# Editing an antibody Fv against a YkoF-like protein

The target is a bacterial protein annotated as containing a putative thiamin/hydroxymethyl pyrimidine-binding YkoF domain. The binder meets it across two helices and their neighboring loops.

Target sequence: MLITAQFSIYPLKVENYGDYVYDTVRIVKSFGLDVTVGPTSSVTYGDSELIFKAFNEVMRQFEGKVHFVFVITLSNACPKP

Starting Fv: VH: QVHLVQSGSELKKPGASVKVSCKASGYASDILEMKWVRQAPGQGLEWMGWIYIITGKPAYAQGFTGRFVFSLDTSVDTAFLEISSLKTEDTGIYYCATELFGGDDPDDPGLGDEDVWGRGTLVTVSS VL: QSVLTQPPSASGTPGQSVNISCSGSSSYIGNRLVYWYQQLPGTAPKLLIYRAGIRPSGVPDRFSGSKSDTSASLAISGLRSEDEADYYCATFNIEDDESLFGGGTKLTVL

In silico complex, binder last:
């Protein structure tokens, strides 16, 4: 189904958390999803199965490198601008 | 360890087509996109665009939206660049490249800490 | 026609330091990720510096990078004959996926 996903990542106990934010956005984009980068979070729009695959790949790539909080908000009611 | 193996040199006439292949050996799920780069003789490097591995969706740089087609055959871990209606100015070396994520370097806490390039495919277009 | 401007050549003698510049606008440098590539004669390019100043594994620490709003610089200290190569800056804009190469700089070691 088509959804809007707002997401942000909060790596824990690191000084360079901006690098992890960049890597998260790049991974999501590498699934062919457009990402709007905001000051506190990012937004993507697309097929839910594809979006969940992208988010899973983010978590897989950070496994064993950094502990994180990944905040994800999903809606099927907000069409992508 | 990922290696990119490109197809051999091509000699073509104007108006023909060419298909350059780029096979990933040791290919893992860490490759998310395949980039294509052109280098004309005596010139610098030029991004042509890329193809996303998961979706097969191509993205072309400005100037490469016409005669150039990126494609994949995931059954053999191979990306392709096809150039149709070849012109003499298409002569050059064509590289495939990718950036590896999740490297094992303990001094690099982020992703994308190394790249892999093919050796290049020389395409010569002459009448 | 590159929007990233590099000097076409640079030179030095062994043991010297050399800087290679990459100039542009803030929209092409300051707001983008910056990479440096080394291309030895007859070979494919190799990533030398990424994200303005980080070295991949295996790149000697005599290579360093820096960035300002409108320029980036690759510094090579302790110059060696094997450093004779072409050097390219490149930028990537994560928001629109635009990648650009500079025109390249041929480094000669005398």
């Amino acid at each position: 189904m088509l959804i809007t996903a707002q997401f942000s990542i909060y790596p824990l106990k690191v000084e360079n958390y901006g690098d992890y934010v960049y890597d998260t956005v790049r991974i999501v984009k590498s699934f062919g999803l457009d990402v709007t980068v905001g000051p506190t979070s990012s937004v993507t729009y697309g097929d839910s199965e594809l979006i969940f695959k992208a988010f899973n790949e983010v978590m897989r790539q950070f496994e064993g490198k950094v502990h994180f909080v990944f905040v994800i908000t999903l809606s099927n009611a907000c069409p992508k601008p | 360890q990922v290696h990119l193996v490109q197809s051999g040199s091509e000699l073509k006439k104007p108006g023909a087509s060419v298909k350059v292949s780029c096979k990933a050996s040791g290919y893992a799920s860490d490759i998310l996109e395949m980039k294509w780069v052109r280098q004309a003789p005596g010139q610098g490097l030029e991004w042509m665009g890329w193809i996303y591995i998961i979706t097969g969706k191509p993205a072309y740089a400005q100037g490469f939206t016409g005669r150039f087609v990126f494609s994949l055959d995931t059954s053999v871990d191979t990306a392709f660049l096809e150039i149709s209606s070849l012109k003499t100015e298409d002569t050059g070396i064509y590289y495939c490249a990718t950036e590896l994520f999740g490297g094992d370097d303990p001094d690099d806490p982020g992703l994308g800490d190394e790249d892999v390039w093919g050796r290049g495919t020389l395409v010569t277009v002459s009448s | 026609q590159s929007v990233l401007t590099q000097p076409p050549s640079a030179s030095g003698t062994p043991g010297q330091s050399v800087n290679i510049s990459c100039s542009g606008s803030s929209s092409y440098i300051g707001n983008r990720l910056v990479y440096w590539y080394q291309q030895l004669p007859g070979t494919a390019p190799k990533l030398l510096i990424y994200r303005a100043g980080i070295r991949p594994s295996g790149v000697p620490d005599r290579f360093s990078g820096s960035k300002s709003d409108t320029s980036a610089s690759l510094a090579i200290s302790g110059l060696r004959s094997e450093d004779e190569a072409d050097y390219y800056c490149a930028t990537f804009n994560i928001e629109d996926d635009e990648s650009l190469f500079g025109g390249g700089t041929k480094l000669t070691v005398l």

Binder residues are marked VH or VL, and unmarked residues are the target's; numbering is sequential along each chain. All structures and outcomes come from a prediction model, so real binding may differ. Each design is built on and compared with the reference, the best design so far, initially the starting Fv.

## VH S29A + P109W

VH Ser29 in CDR-H1 only grazes Arg60, and VH Pro109 in CDR-H3 lies just within reach of Tyr20 and Lys65. The pair is predicted to be neutral and is not kept. The tryptophan packs against Tyr20 and Lys65 without evident gain, while the alanine stays marginal.

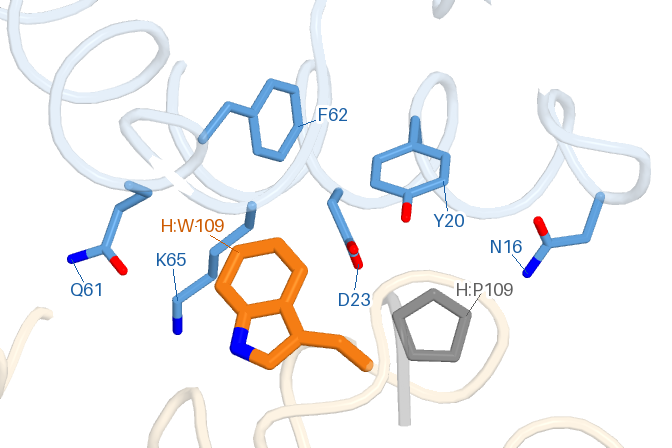
VH P109W near Tyr20 and Lys65, with the old side chain gray, the new one orange and target residues blue. Dashes in these pictures mark polar contacts in a single prediction; only those that persist from model to model count as bonds in the text.

## VH D104V + VL L33Y

VH Asp104 in CDR-H3 has no lasting target contact, and VL Leu33 in CDR-L1 rests on Tyr22. The modelled interface improves, making this design the reference.

The new tyrosine packs on Tyr22 and hydrogen-bonds to the Gly18 backbone; the valine merely brushes Gly64. The backbones of VH Ser29 and VH Asp30 gain hydrogen bonds to Arg60 and Gln61, respectively, although VH Glu99 loses its salt bridge to Arg26. Aromatic packing or removal of an unpaired charge could help, but neither edit is isolated.

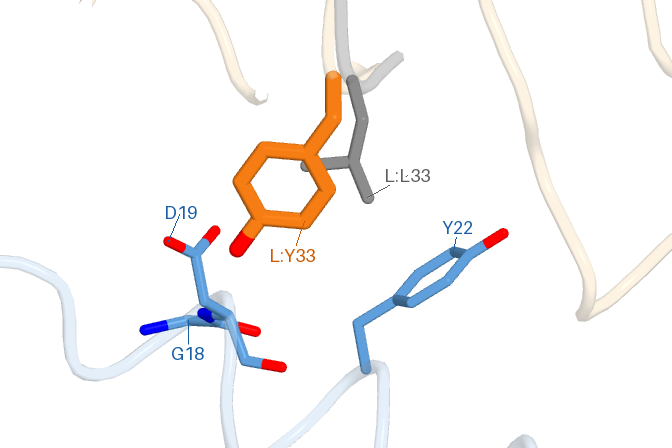
VL L33Y beside Gly18, Asp19 and Tyr22, with the old binder laid onto the new pose.

## VL F92L + N93I

In CDR-L3, VL Phe92 skims Tyr22 and VL Asn93 makes no steady contact. The design comes out behind in the prediction and is dropped. The replacements engage the target no further, while CDR-H1 loses its backbone hydrogen bonds and its packing on Ile27. An indirect shift in pose may be responsible.

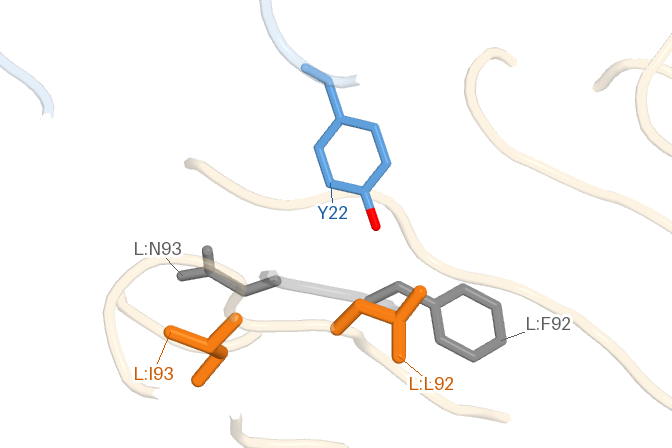
VL F92L + N93I near Tyr22.

## VH G103I

VH Gly103 in CDR-H3 lightly touches Lys65. The edit is disfavored by the calculation. Isoleucine only grazes Asp23, and CDR-H1 loses its bonds to Arg60 and Gln61, including the VH Asp30 salt bridge. The loop may need glycine's flexibility or small size.

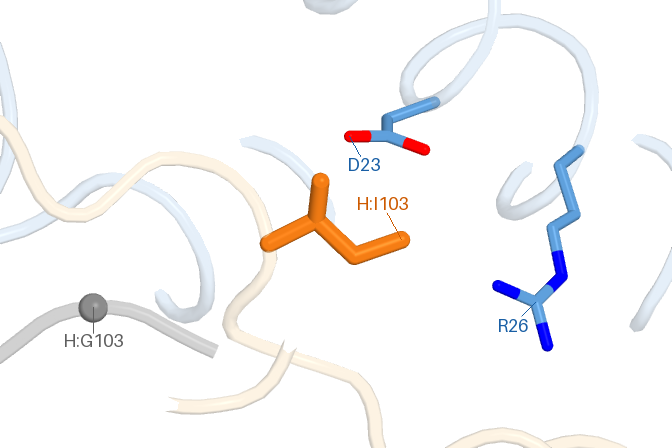
VH G103I near Asp23 and Arg26, with the old binder laid onto the new pose.

## VL R51K

VL Arg51 in CDR-L2 forms salt bridges with Asp19 and Asp23, hydrogen-bonds to the Asp19 backbone and packs on Asp19 and Tyr22. The prediction is essentially unchanged, so arginine stays. Lysine retains the packing and the Asp23 salt bridge, suggesting that either long, positive side chain suits this acidic patch.

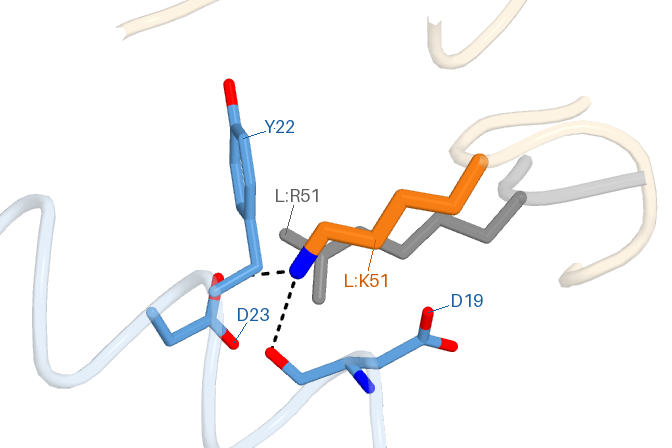
VL R51K among Asp19, Tyr22 and Asp23.

## VH P106V + VL Y33F

VH Pro106 in CDR-H3 lies against Gly64, Val66 and His67, while VL Tyr33 contacts Tyr22 and the Gly18 backbone. The calculation shows no clear preference, and the reference stands. Valine preserves proline's contacts and adds Lys65. Phenylalanine keeps the Tyr22 packing without the Gly18 hydrogen bond, so the hydroxyl appears dispensable unless the edits offset each other.

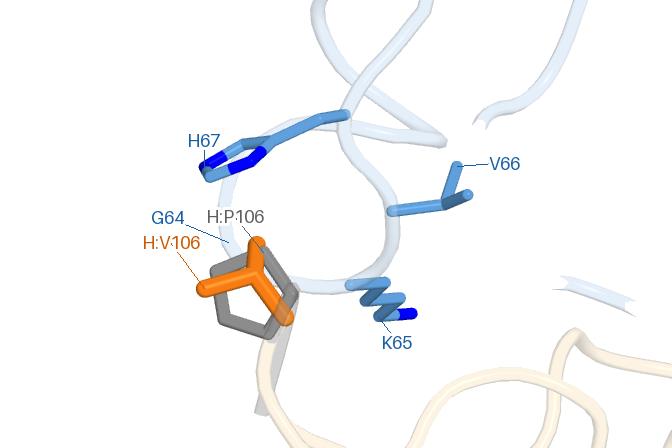
VH P106V alongside Gly64, Lys65, Val66 and His67.

## VL I94E

VL Ile94 in CDR-L3 packs against Tyr22, Val25, Arg26 and Lys29, and its backbone hydrogen-bonds to Lys29. The edit is predicted to be strongly deleterious. The model no longer places the binder with confidence. Despite the basic residues nearby, this spot probably needs a nonpolar group against the ring, the valine and the aliphatic stems of arginine and lysine.

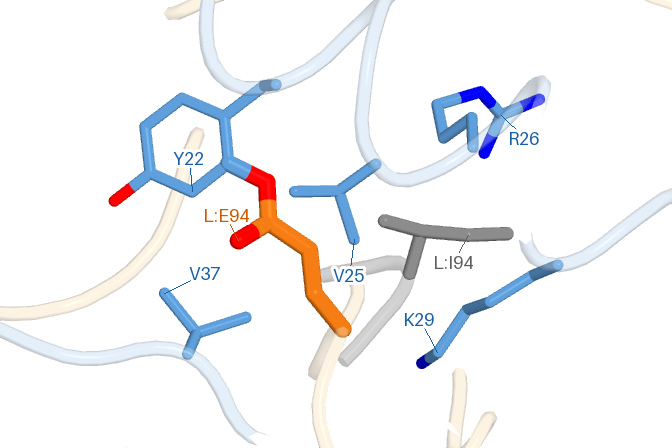
VL I94E with Tyr22, Val25, Arg26 and Lys29.

## VL Y33W

VL Tyr33 sits on Tyr22 and bonds to the Gly18 backbone. The design comes out level in the prediction, and tyrosine is retained. Tryptophan keeps only the Tyr22 packing, while VL Tyr50 reaches Asp19 and VL Glu95 bonds to the Val37 backbone. The position seems to accept any of the aromatic rings tried.

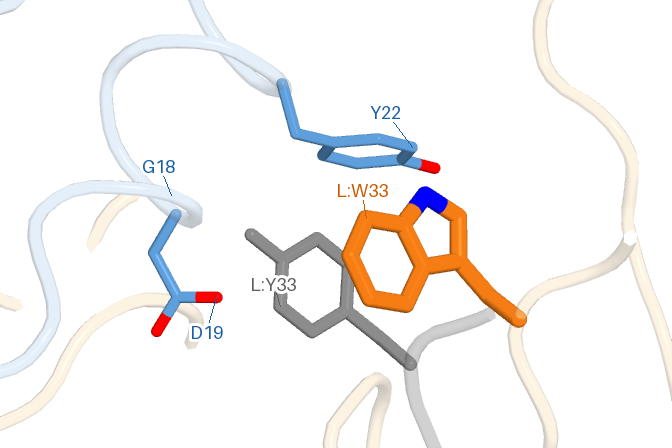
VL Y33W next to Gly18, Asp19 and Tyr22.

## VH D30T

VH Asp30 forms a salt bridge with Arg60 and a backbone hydrogen bond to Gln61. The modelled interface deteriorates. Threonine holds no steady contact, and backbone bonds from VH Ser29 to Arg60 and from VH Phe101 to Lys65 also disappear. The negative charge likely anchors CDR-H1 on this helix.

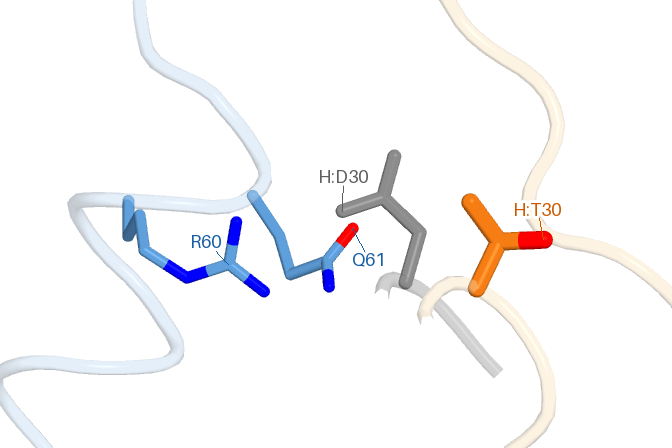
VH D30T near Arg60 and Gln61.

## VH S29F

VH Ser29 hydrogen-bonds to Arg60 through its backbone. The calculation strongly disfavors the edit. No reliable pose emerges. Since alanine was tolerated in an earlier paired edit, the likely problem is phenylalanine's bulk rather than the missing hydroxyl.

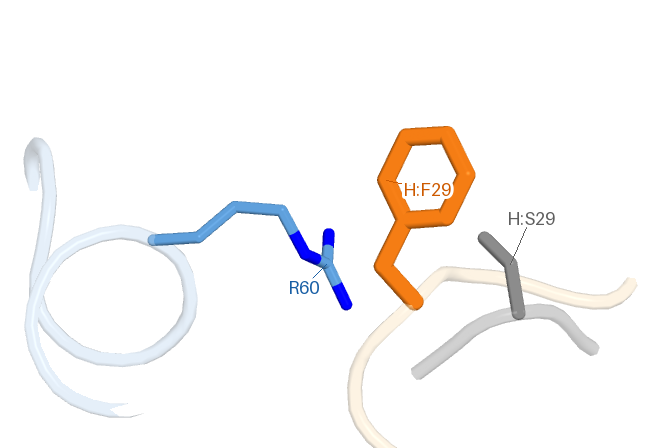
VH S29F near Arg60, with the variant laid onto the earlier design's pose.

## VH G102D + P109V

VH Gly102 in CDR-H3 has no stable target contact, whereas VH Pro109 now packs on Val14 and Val66. This pair is predicted to be deleterious and is discarded. The aspartate finds no partner, and the valine only skims Tyr20. VH Pro106 leaves Val66 and His67, and VH Asp107 loses its salt bridge to Lys13. Replacing either the glycine or the proline could have reshaped the loop.

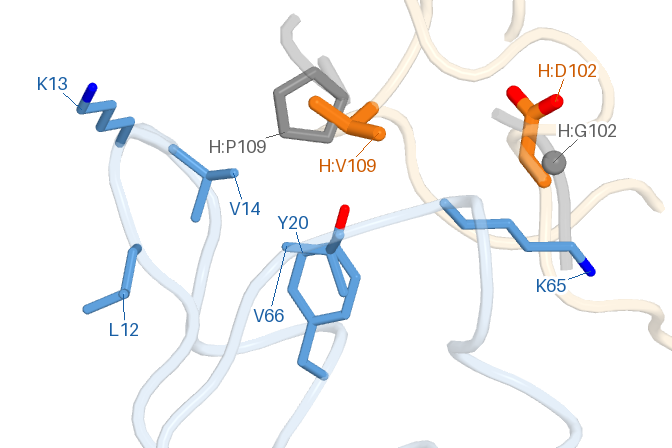
VH G102D + P109V near Val14, Tyr20 and Val66.

## VH I54G + V104P

VH Ile54 in CDR-H2 packs on Phe31, and VH Val104 sits at the edge of Gly64. The design falls far behind in the prediction. Its placement becomes too uncertain to assign contacts. Glycine removes a hydrophobic partner for Phe31 and proline constrains the CDR-H3 backbone; either could explain the result.

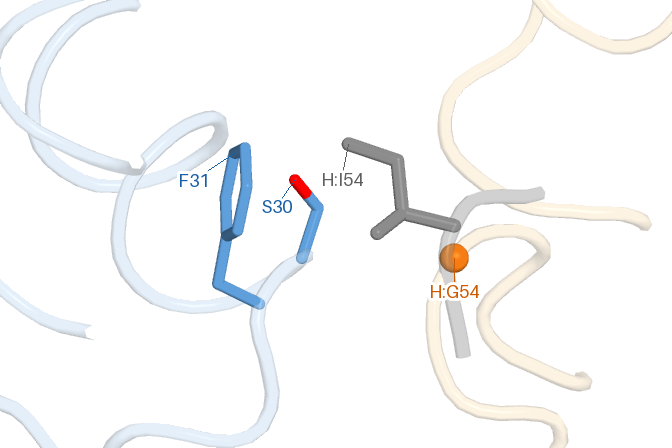
VH I54G beside Ser30 and Phe31.

## VH F101I

VH Phe101 in CDR-H3 packs on Phe62 and Lys65, with a backbone hydrogen bond to Lys65. The edit is predicted to be beneficial and joins the reference. Isoleucine preserves that bond and packs against Asp23, Ile27, Gln61 and Phe62. A compact, branched side chain probably fits between the two helices better than a flat ring.

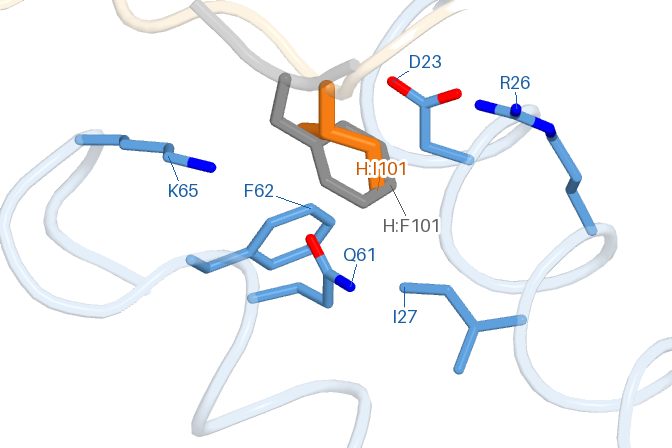
VH F101I among Asp23, Ile27, Gln61, Phe62 and Lys65.

## VH L32Y

VH Leu32 in CDR-H1 rests on Arg26 and Ile27. Here the modelled interface deteriorates, and leucine stays. Tyrosine makes broader contact, including hydrogen bonds to Glu57 and Gln61, but the backbone bonds of VH Ser29, VH Asp30 and VH Ile101 are lost. The larger ring may gain its contacts by displacing its neighbors.

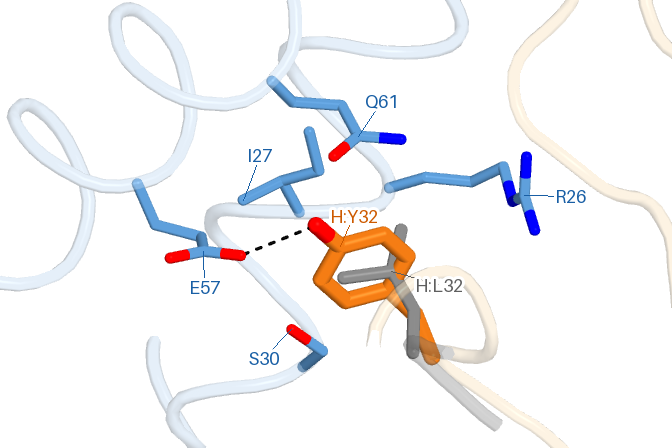
VH L32Y with Arg26, Ile27, Ser30, Glu57 and Gln61.

## VH I101W

VH Ile101 contacts both helices and bonds to Lys65 through its backbone. The design comes out far behind in the prediction. Tryptophan packs only on Gln61, and the backbone bonds of VH Ser29 and VH Asp30 vanish too. The order of isoleucine, then phenylalanine, then tryptophan suggests a space too tight for large rings.

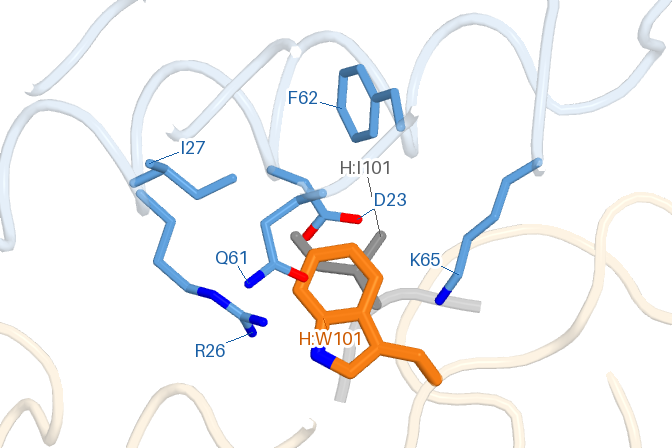
VH I101W near Asp23, Ile27, Gln61 and Phe62.

## VH T55S

VH Thr55 in CDR-H2 packs on Phe31. The calculation favors the edit, and this design becomes the reference. Serine keeps that packing and hydrogen-bonds to the Ser30 backbone through both its side chain and its main chain. VH Lys57 also gains a salt bridge to Asp34, and VH Tyr52 reaches Lys29. Removing the methyl group probably lets the loop settle closer to the end of the helix.

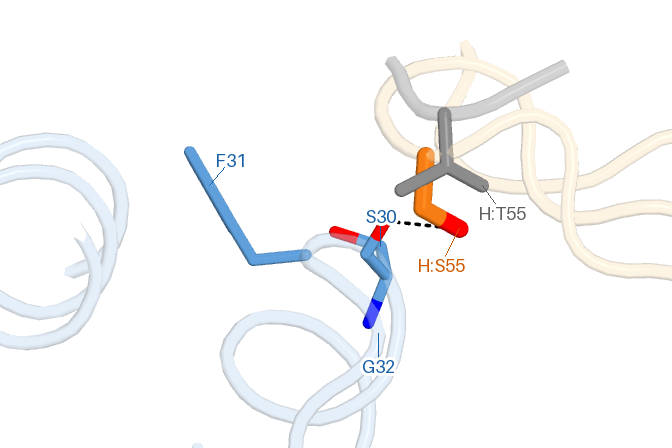
VH T55S beside Ser30, Phe31 and Gly32.

## What this target wants from a binder

The best design carries VH T55S + F101I + D104V and VL L33Y. It comes out far ahead of the start in the prediction, with a confidently modelled interface.

Final Fv: VH: QVHLVQSGSELKKPGASVKVSCKASGYASDILEMKWVRQAPGQGLEWMGWIYIISGKPAYAQGFTGRFVFSLDTSVDTAFLEISSLKTEDTGIYYCATELIGGVDPDDPGLGDEDVWGRGTLVTVSS VL: QSVLTQPPSASGTPGQSVNISCSGSSSYIGNRYVYWYQQLPGTAPKLLIYRAGIRPSGVPDRFSGSKSDTSASLAISGLRSEDEADYYCATFNIEDDESLFGGGTKLTVL

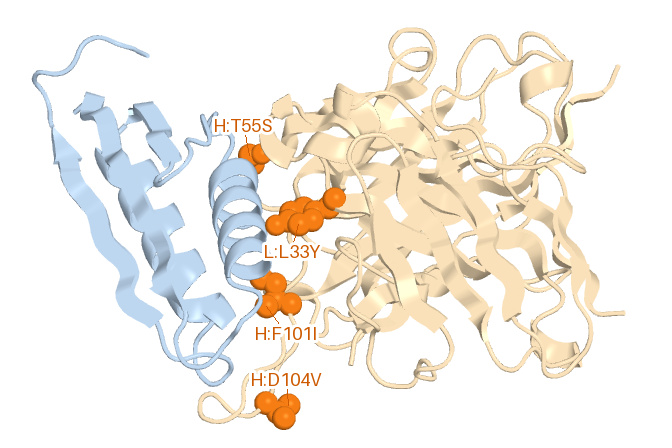
The final complex, with the target pale blue, the binder pale orange and side chains that differ from the start as orange spheres.

The predictions favor compact hydrophobic side chains along the helices: isoleucine at VL 94 against Tyr22 and Val25, isoleucine at VH 101 between Ile27 and Phe62, and leucine at VH 32. At the helix end they favor serine at VH 55, beside VH Ile54 on Phe31. Tyr22 accepts an aromatic partner at VL 33, apparently without needing a hydroxyl.

Around these contacts, the predictions favor aspartate at VH 30 for Arg60 and accept arginine or lysine at VL 51 for Asp23. Other modelled salt bridges, whose binder residues were never edited, reach Lys13, Arg26, Lys29 and Asp34.

They disfavor a negative charge at VL 94, large rings at VH 29, 32 and 101, and the tested designs that replace CDR-H3 glycines. Extra contacts appear to be a poor trade when they cost the backbone hydrogen bonds to Arg60, Gln61 and Lys65.